# Nanobody variants against squirrel interleukin-1

The surface this nanobody covers on interleukin-1 from the squirrel family (Sciuridae) is built largely from strands, which display aromatic, aliphatic and polar side chains. Neighbouring loops and a short helical stretch bearing an arginine complete the site.

Target sequence: MCSLPMAKYYIIKDADQKALYTRDGQLLVGDPDTADCSAEKICVLPNRDLDRAKVPILLGLQGGSRCLACVQTEEGPSLQLEDVNIEDLYKGGERATRFTFFQSSLGSAFRLEAAACPGWFLCGPEEPQQPVRLAKESEPSARTEFYFEQSR

Starting nanobody (VHH) sequence: EVQLVESGGGVVQPGRSLRLSCAASGFPIFLLFMHWVRQAPGKGLEWIGNILHDESIDYNPSLKSLVTISRDDSTNTLYLQMNSLRAEDTAIYYCARSNGRYDPLDYWGKGTLVTVSS

Structure prediction before any mutation:
């Protein structure tokens, strides 16, 4: 677990109450009531280098030892999981931009925009066994609404 | 459902201190700007200050020496500590949230009344 006092841990669920979890190096959504879908306790820390008015955050998996990243590819922005300690990102400079998301909310739901890929948001898969991805704001029916629950 | 519920108001003597609480539900307060605002009888709204996800705090300069804002993310609760209370601090105290520093306050609590009276 990340030792920084600012670190917060949440279970993140989509609008269908499916929780984010990891399997075989991929971030998936699944029913937390099944034996195969132990919900990920996602580590959240602020990015202190970007515009604080946009509430920039870092998202860590596996106790903060792997982090969500947005990377530009030839096929467009791609969500990747990188082996990096979230505490090192919290302490270190501009290299954290590809690991950073800006949050926005409407009611209880949150959308997470990739700082390195403006206009692209964390998005649940169309099918349960597909990985979580990024989607353009304009993509119809994209599952970009998420709910943060305190880990208990 | 987003709810903000203030508590801790009441009648207090001048010179005393008081701590107000705002219990939030339906969202983690860590992810938004959280604000305190007050309205004295017959007056307009007065912004007291806010706290954001990295725990930085902005205060109304005229109130900065009198108040302290804090939060407890594990209980999802925002606090306002007020010291050396005066009759002019009599007001309804509200907590509210916003997405950004200059964005509208989209959800408000119902407020808690503080009366400073001998």
């Amino acid at each position: 677990m990340c030792s920084l006092p600012m670190a917060k841990y949440y279970i993140i669920k989509d609008a269908d109450q499916k929780a984010l979890y990891t399997r075989d190096g991929q971030l998936l959504v699944g029913d937390p009531d099944t034996a195969d879908c132990s919900a990920e306790k996602i580590c959240v820390l602020p990015n202190r280098d970007l515009d604080r008015a946009k509430v920039p955050i870092l998202l860590g998996l596996q106790g903060g030892s792997r982090c969500l990243a947005c990377v530009q590819t030839e096929e467009g922005p791609s969500l990747q999981l990188e082996d990096v300690n979230i505490e090192d990102l919290y302490k270190g400079g501009e290299r954290a931009t590809r690991f950073t998301f800006f949050q926005s909310s409407l009611g209880s739901a949150f959308r997470l925009e990739a700082a390195a890929c403006p206009g692209w948001f964390l998005c649940g898969p169309e099918e349960p066994q597909q990985p979580v991805r990024l989607a353009k704001e304009s993509e119809p029916s994209a599952r970009t609404e998420f709910y943060f629950e305190q880990s208990r | 459902e987003v709810q903000l519920v203030e508590s801790g108001g009441g009648v207090v003597q001048p010179g005393r201190s008081l701590r107000l609480s705002c219990a939030a539900s339906g969202f983690p307060i860590f992810l938004l700007f959280m604000h305190w605002v007050r309205q004295a009888p017959g007056k307009g709204l007065e912004w007291i200050g806010n706290i954001l996800h990295d725990e930085s705090i902005d205060y109304n300069p005229s109130l900065k020496s009198l108040v302290t804002i804090s939060r407890d993310d594990s209980t999802n609760t925002l606090y306002l500590q007020m010291n050396s209370l005066r009759a002019e601090d009599t007001a309804i105290y509200y907590c509210a949230r916003s997405n950004g520093r200059y964005d509208p306050l989209d959800y408000w609590g119902k407020g808690t009344l503080v009366t400073v009276s001998s």

All structures are computer predictions, and every outcome comes from comparing modelled interfaces, with nothing measured. Residues are numbered sequentially along each chain, not by an antibody scheme. Each variant is compared with its parent, the best design up to that point, and every mutation is in the binder.

1. What does Leu52Phe, in CDR2, do to affinity for the target? It leaves predicted affinity about the same. Leucine rests against target Arg52, and phenylalanine reaches target Val55 as well. However, binder Phe33 loses its own contact with Val55, and binder His53 loses a hydrogen bond to the backbone of target Pro56. The gain and losses may cancel, and the parent is kept.

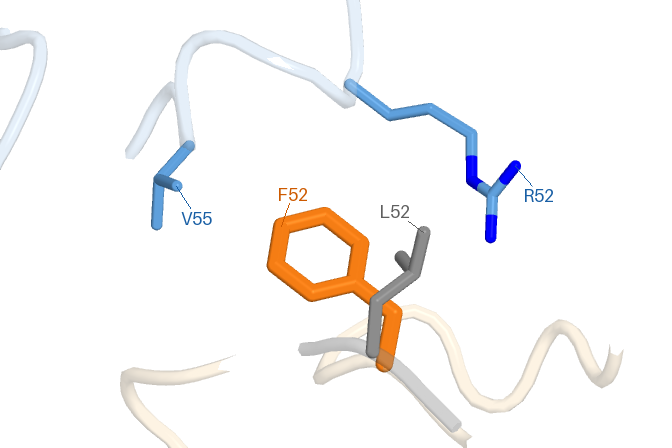
Leu52Phe beside target Arg52 and Val55, with the old side chain in gray, the new one in orange and target residues in blue. Only one of the repeated predictions is pictured each time, with dashes for its possible hydrogen bonds; the discussion ignores those that don't recur across predictions.

2. Does combining Phe27Ile in CDR1 with Asn99Tyr in CDR3 sacrifice binding strength? Yes, predicted strength falls sharply, and the pair is dropped. In the parent, Phe27 lies against target Phe110, while Asn99 touches target Ser104 and hydrogen-bonds to the backbone and side chain of target Ser105. The variant cannot be placed reliably on the target. Lost aromatic packing, disrupted hydrogen bonding or both could be responsible.

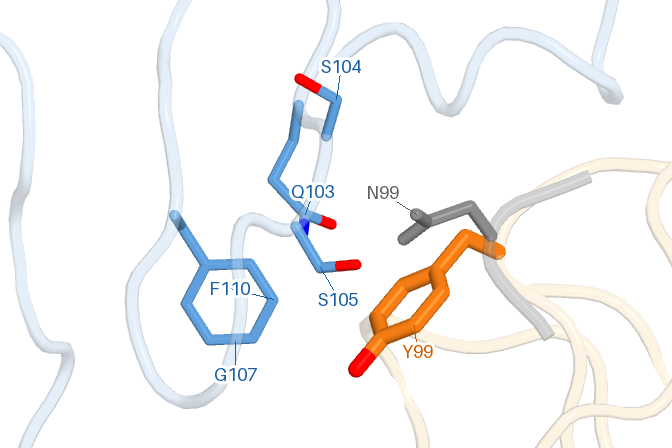
Asn99Tyr with target Gln103, Ser104, Ser105, Gly107 and Phe110.

3. With Asp54Gln in CDR2, would you call the result a stronger or weaker binder? Much weaker, by prediction. Aspartate contacts target Pro46 and forms a salt bridge with target Arg52. Glutamine is longer and uncharged, so the loss of that charge pairing is a plausible cause, although the model offers no dependable bound structure to confirm it. Asp54 stays.

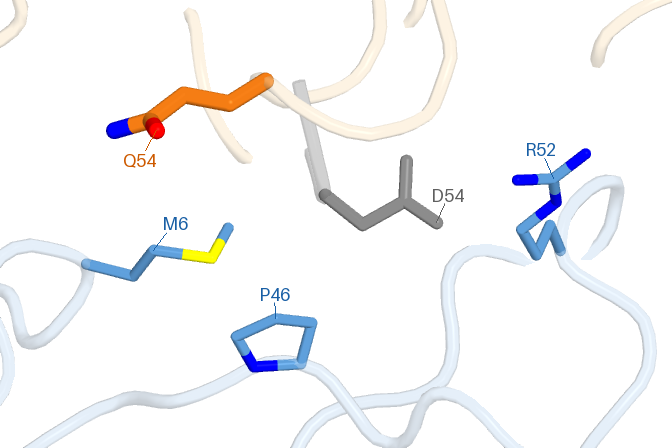
Asp54Gln overlaid on the parent's pose, with target Met6, Pro46 and Arg52.

4. Does Leu32Gln, in CDR1, help or hurt? It hurts predicted binding. Leucine sits against target Phe110, a ring also covered by binder Phe27, Pro28 and Leu31. A polar amide probably suits this greasy cluster poorly, since it would shed water with little in return. Where the glutamine would actually lie is uncertain, and leucine is retained.

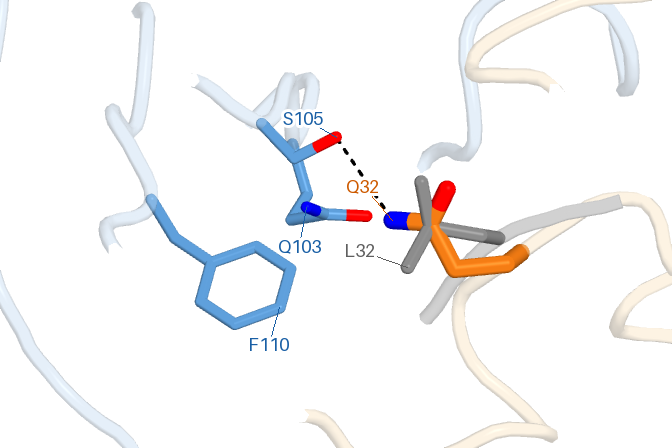
Leu32Gln near target Gln103, Ser105 and Phe110.

5. Do Ser56Gln in CDR2 and Asn99His in CDR3 together damage the interface? Yes, binding is expected to suffer badly. The parent's Ser56 hydrogen-bonds to target Arg52, and its Asn99 to target Ser105. Both replacements can form hydrogen bonds, but their larger side chains may put the donors and acceptors in unsuitable places. No trustworthy complex emerges, neither mutation can be blamed alone, and neither is kept.

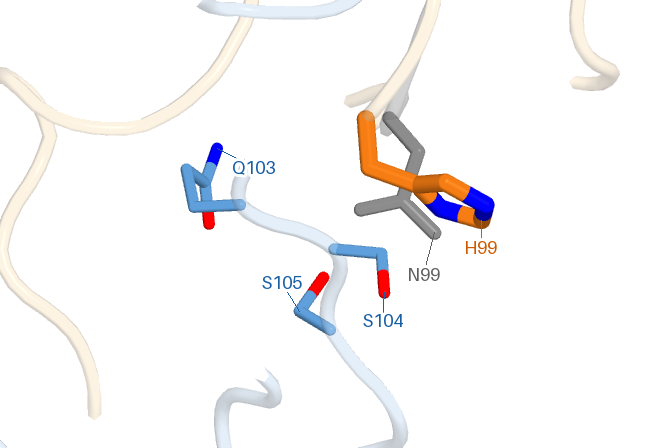
Asn99His alongside target Gln103, Ser104 and Ser105.

6. What does Asn99Thr alone do to affinity? It reduces predicted affinity, so CDR3 keeps its asparagine. Threonine is polar too, but it is shorter and branches close to the backbone. It may be unable to reproduce the amide's hydrogen bonding along the target strand at Ser105, though the variant's placement is too uncertain to show this. Polarity alone seems insufficient here.

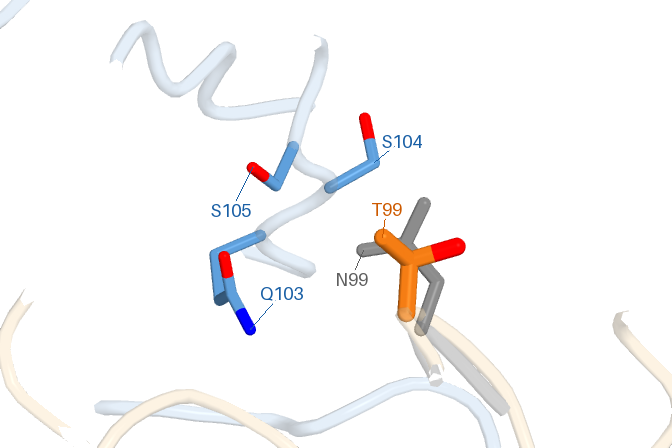
Asn99Thr with target Gln103, Ser104 and Ser105.

7. Does His53Asn, in CDR2, cost binding strength? No, predicted strength improves, and this variant becomes the parent. Histidine contacts target Pro46, Val55 and Pro56 and hydrogen-bonds to the Pro56 backbone, whereas asparagine touches target Met6. Elsewhere, binder Leu52 reaches target Val55, and binder Arg101 gains a backbone-to-backbone hydrogen bond with target Ala53, although binder Asn99 loses its bond to the side chain of target Ser105. The smaller residue may let the surrounding loops settle more favorably.

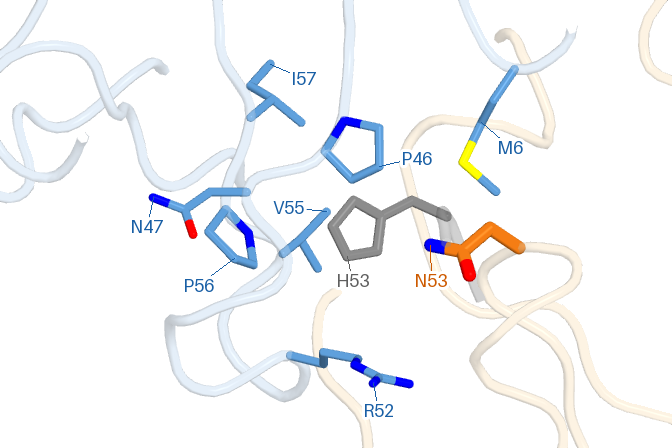
His53Asn among target Met6, Pro46, Arg52, Val55 and Pro56.

8. Would Phe33Met, in CDR1, make a stronger or weaker binder? Stronger, according to the model, and the mutation is carried forward. Phenylalanine presses against target Arg52, Ala53 and Val55, while methionine only grazes Arg52 and Val55. Meanwhile, binder Asn53 gains contact with target Pro46, and binder Ser56 with target Arg52. Replacing a rigid ring with a flexible chain may give CDR2 room to approach.

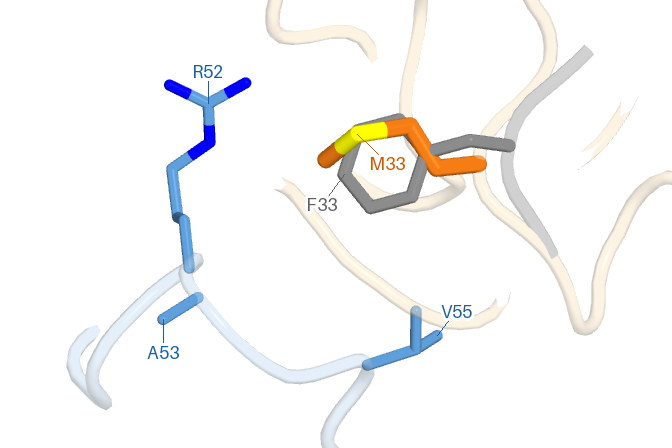
Phe33Met beside target Arg52, Ala53 and Val55.

9. Does Arg97Leu, in CDR3, help or hurt? It hurts predicted binding severely and is set aside. Arginine hydrogen-bonds to target Ser105 and to the backbone of target Gly107. Leucine's side chain has neither the reach nor the donor groups to do so. That loss probably explains the result, though the variant has no reliable bound arrangement to inspect.

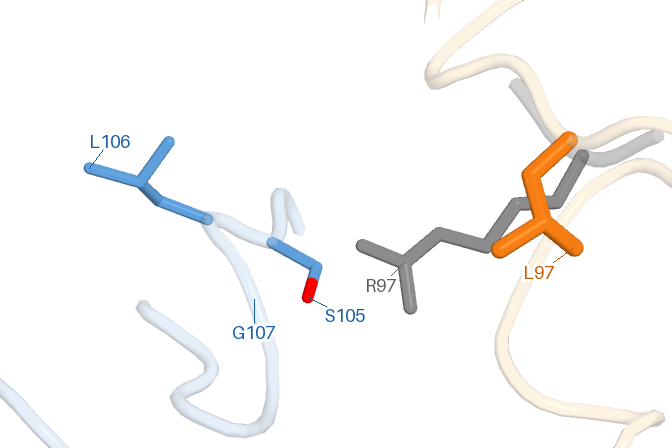
Arg97Leu overlaid on the parent's pose, with target Ser105, Leu106 and Gly107.

10. Is the interface damaged by Asp54Leu in CDR2 together with Arg97Lys in CDR3? Yes, modelled binding suffers greatly, and the parent stands. In this parent, Asp54 lies against target Pro46 and Arg48, so leucine removes a negative charge near a positive one. Lysine preserves the charge at binder position 97 but lacks the flat, branched group that arginine offers target Ser105 and Gly107. The model cannot settle on a complex, and the mutations' effects cannot be separated.

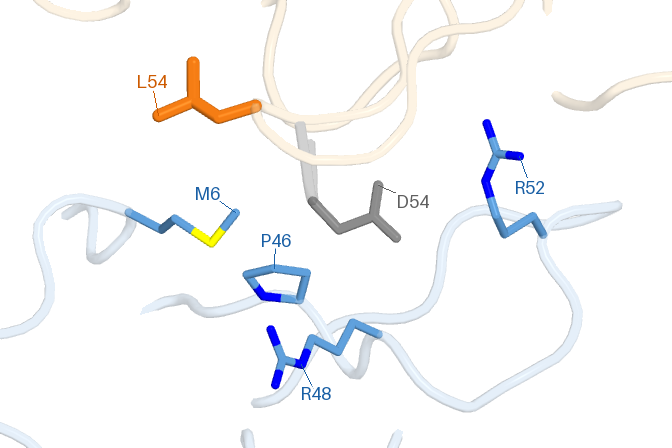
Asp54Leu overlaid on the parent's pose, with target Met6, Pro46, Arg48 and Arg52.

11. What do Leu52Phe and Glu55Asp, both in CDR2, do to affinity? They raise predicted affinity, and both pass into the new parent. Leucine contacts target Arg52 and Val55, whereas phenylalanine lies against target Arg52 and Ala53. The shorter aspartate maintains glutamate's contact with target Met6. Binder Asn53 shifts from target Pro46 to Val55, and the binder's framework residue Asp73 gains a backbone hydrogen bond to target Gln150. Packing is lost between binder Ser56 and target Arg52, and between binder Tyr102 and target Ala53. Because Leu52Phe alone is neutral in variant 1, the benefit could come from Glu55Asp, from the pairing, or from the ring's altered neighbours at binder positions 33 and 53.

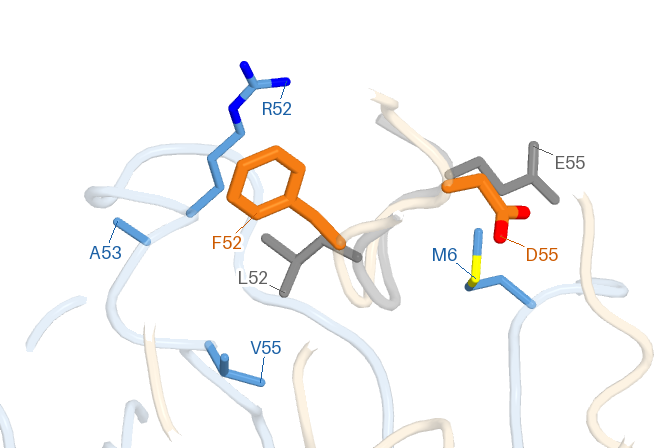
Leu52Phe and Glu55Asp with target Met6, Arg52, Ala53 and Val55.

12. Does Leu31Tyr, in CDR1, sacrifice binding strength? Yes, the predicted loss is large, and leucine stays. Leu31 nestles among target Ile57, Phe110 and Phe148, while its backbone hydrogen-bonds to target Gln103. Tyrosine would bring extra bulk and a hydroxyl group into this hydrophobic patch. Either might be unwelcome, but without a credible pose for the variant that remains an inference.

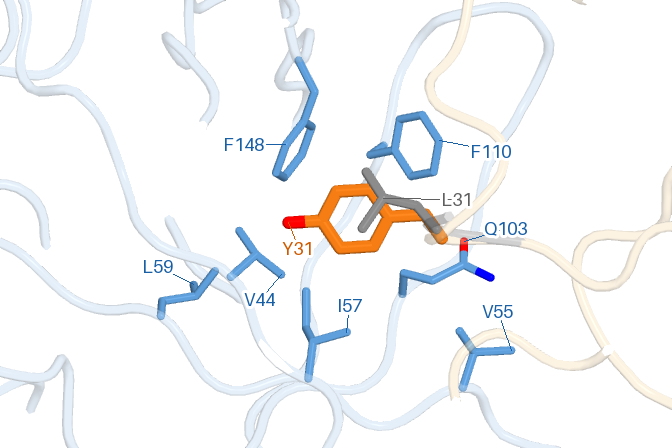
Leu31Tyr overlaid on the parent's pose, with target Val44, Ile57, Gln103, Phe110 and Phe148.

13. With Gly26Arg in CDR1, is the binder stronger or weaker? Neither, as its predicted binding is comparable to the parent's. Glycine makes a backbone hydrogen bond to target Ser108, and arginine merely brushes that loop residue. The bond appears dispensable, and the long side chain may be accommodated in solvent. The parent is unchanged.

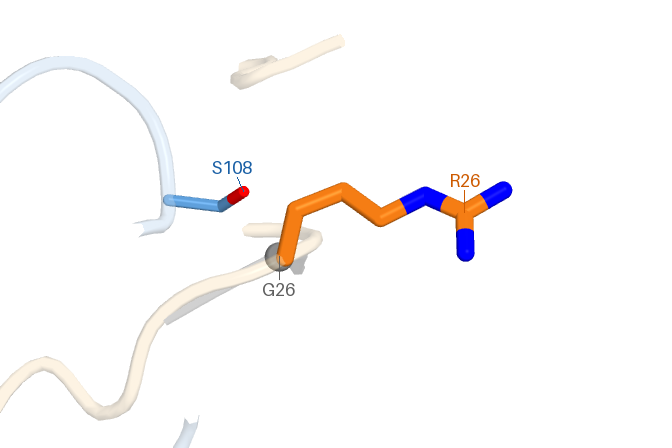
Gly26Arg next to target Ser108.

14. Does pairing Phe52Leu with Asn53His in CDR2 help or hurt? It hurts greatly in the prediction and is not adopted. The parent's Phe52 covers target Arg52 and Ala53, and its Asn53 meets target Val55. The variant restores the starting residues at both positions while keeping binder Met33 and Asp55, yet unlike the starting design it has no well-defined docking position. This suggests that these neighbouring positions depend on one another, though each reversal's share is unknown.

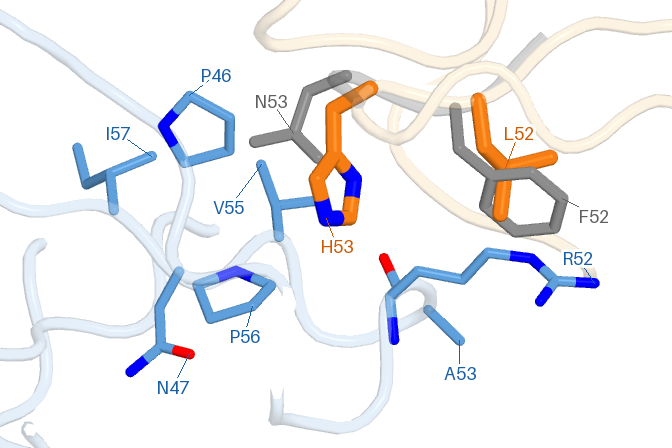
Phe52Leu and Asn53His among target Pro46, Arg52, Ala53, Val55 and Pro56.

15. Does Leu31Phe, in CDR1, damage the interface? Yes, binding is predicted to suffer, so leucine remains. Phenylalanine keeps leucine's contacts and adds target Tyr10 and Val44, while binder Met33 gains target Ala53. However, binder Phe30 loses its contact with target Tyr10, and binder Asn99 loses a backbone hydrogen bond to target Gln103. The ring may win its contacts by displacing its neighbours. Together with variant 12, this points to a size limit, with tyrosine's hydroxyl perhaps adding a further penalty.

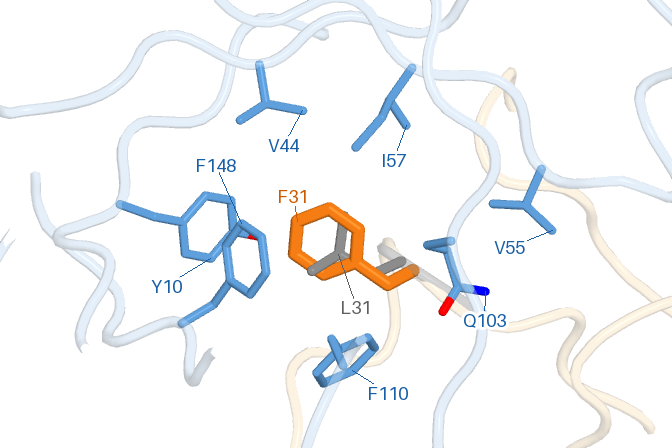
Leu31Phe among target Tyr10, Val44, Ile57, Gln103, Phe110 and Phe148.

16. What does Gly26Leu, in CDR1, do to affinity? It leaves computed affinity essentially alone, and glycine is kept. The backbone hydrogen bond to target Ser108 gives way to a glancing contact, and the binder's framework residue Val2 now touches that serine. As with arginine, a much larger side chain makes little difference, which fits a tolerant position at the rim of the interface.

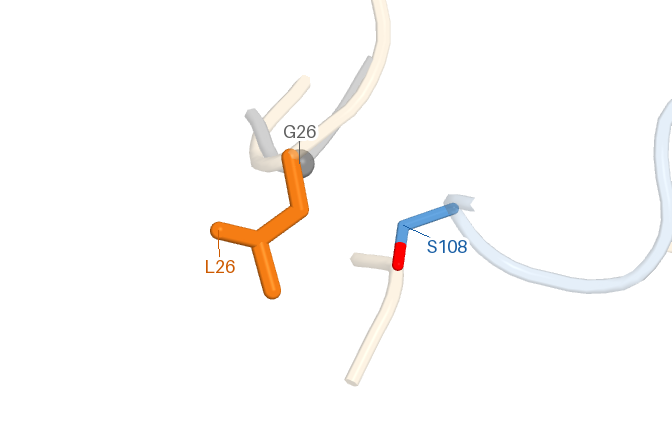
Gly26Leu next to target Ser108.

17. Does Leu32Ile, in CDR1, give up binding strength? No, predicted strength is preserved, although the variant does not replace the parent. Leucine's packing against target Phe110 is exchanged for faint contacts with target Val55, Gln103 and Ser105, and binder Met33 picks up target Ala53. Set beside the glutamine of variant 4, this suggests that hydrophobic character matters more here than the particular contact with Phe110.

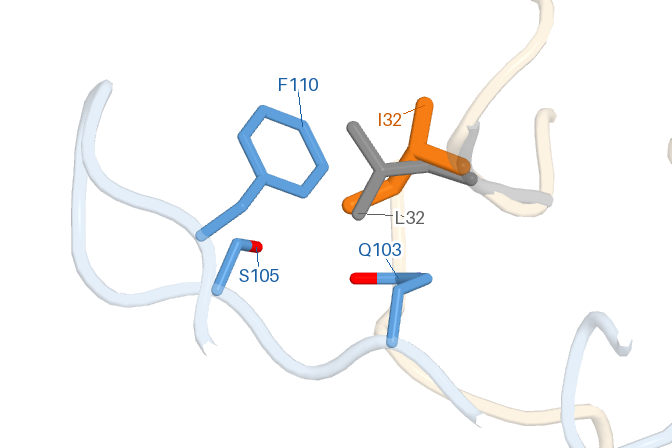
Leu32Ile near target Gln103, Ser105 and Phe110.

The best design overall is variant 11, which carries Phe33Met, Leu52Phe, His53Asn and Glu55Asp. It is predicted to bind far better than the starting nanobody, and its interface is modelled with confidence.

Its sequence: EVQLVESGGGVVQPGRSLRLSCAASGFPIFLLMMHWVRQAPGKGLEWIGNIFNDDSIDYNPSLKSLVTISRDDSTNTLYLQMNSLRAEDTAIYYCARSNGRYDPLDYWGKGTLVTVSS

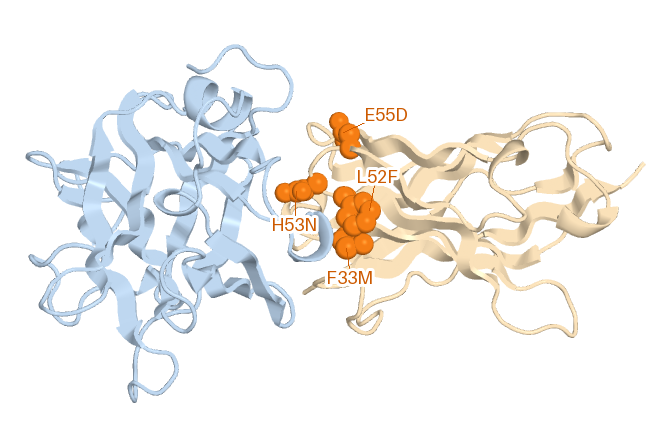
The whole final complex, with the target in pale blue, the binder in pale orange and the side chains that differ from the start as orange spheres.

The predictions favor a binder that covers the target's hydrophobic strands, around Tyr10, Val44, Ile57, Phe110 and Phe148, with nonpolar CDR1 residues. Binder Phe27, Pro28, Phe30, Leu31 and Leu32 do that job. Position 31 does better with leucine than with either aromatic residue tried, and position 32 accepts leucine or isoleucine but fares worse with glutamine. Position 26 tolerates arginine or leucine without gain.

Along target Gln103 to Gly107, the predictions favor hydrogen-bonding side chains of suitable reach and shape, supplied by binder Arg97 and Asn99. Near target Pro46, Arg52, Ala53 and Val55, they favor a flexible Met33 and a small polar Asn53 on the binder, together with the Phe52 and Asp55 pair and a retained Asp54. In the final model, binder Ser56 hydrogen-bonds to target Arg52, and salt bridges join binder Asp58 to that arginine and binder Asp73 to target Lys8.

The changes to avoid, on these predictions, are aromatic bulk at binder position 31, a polar residue at 32, removal of the acid at 54, reverting 52 and 53 together, and disturbing the hydrogen bonding at 97 and 99. A side chain is best judged by its effect on the whole interface, since one that touches less of the target can still improve modelled binding.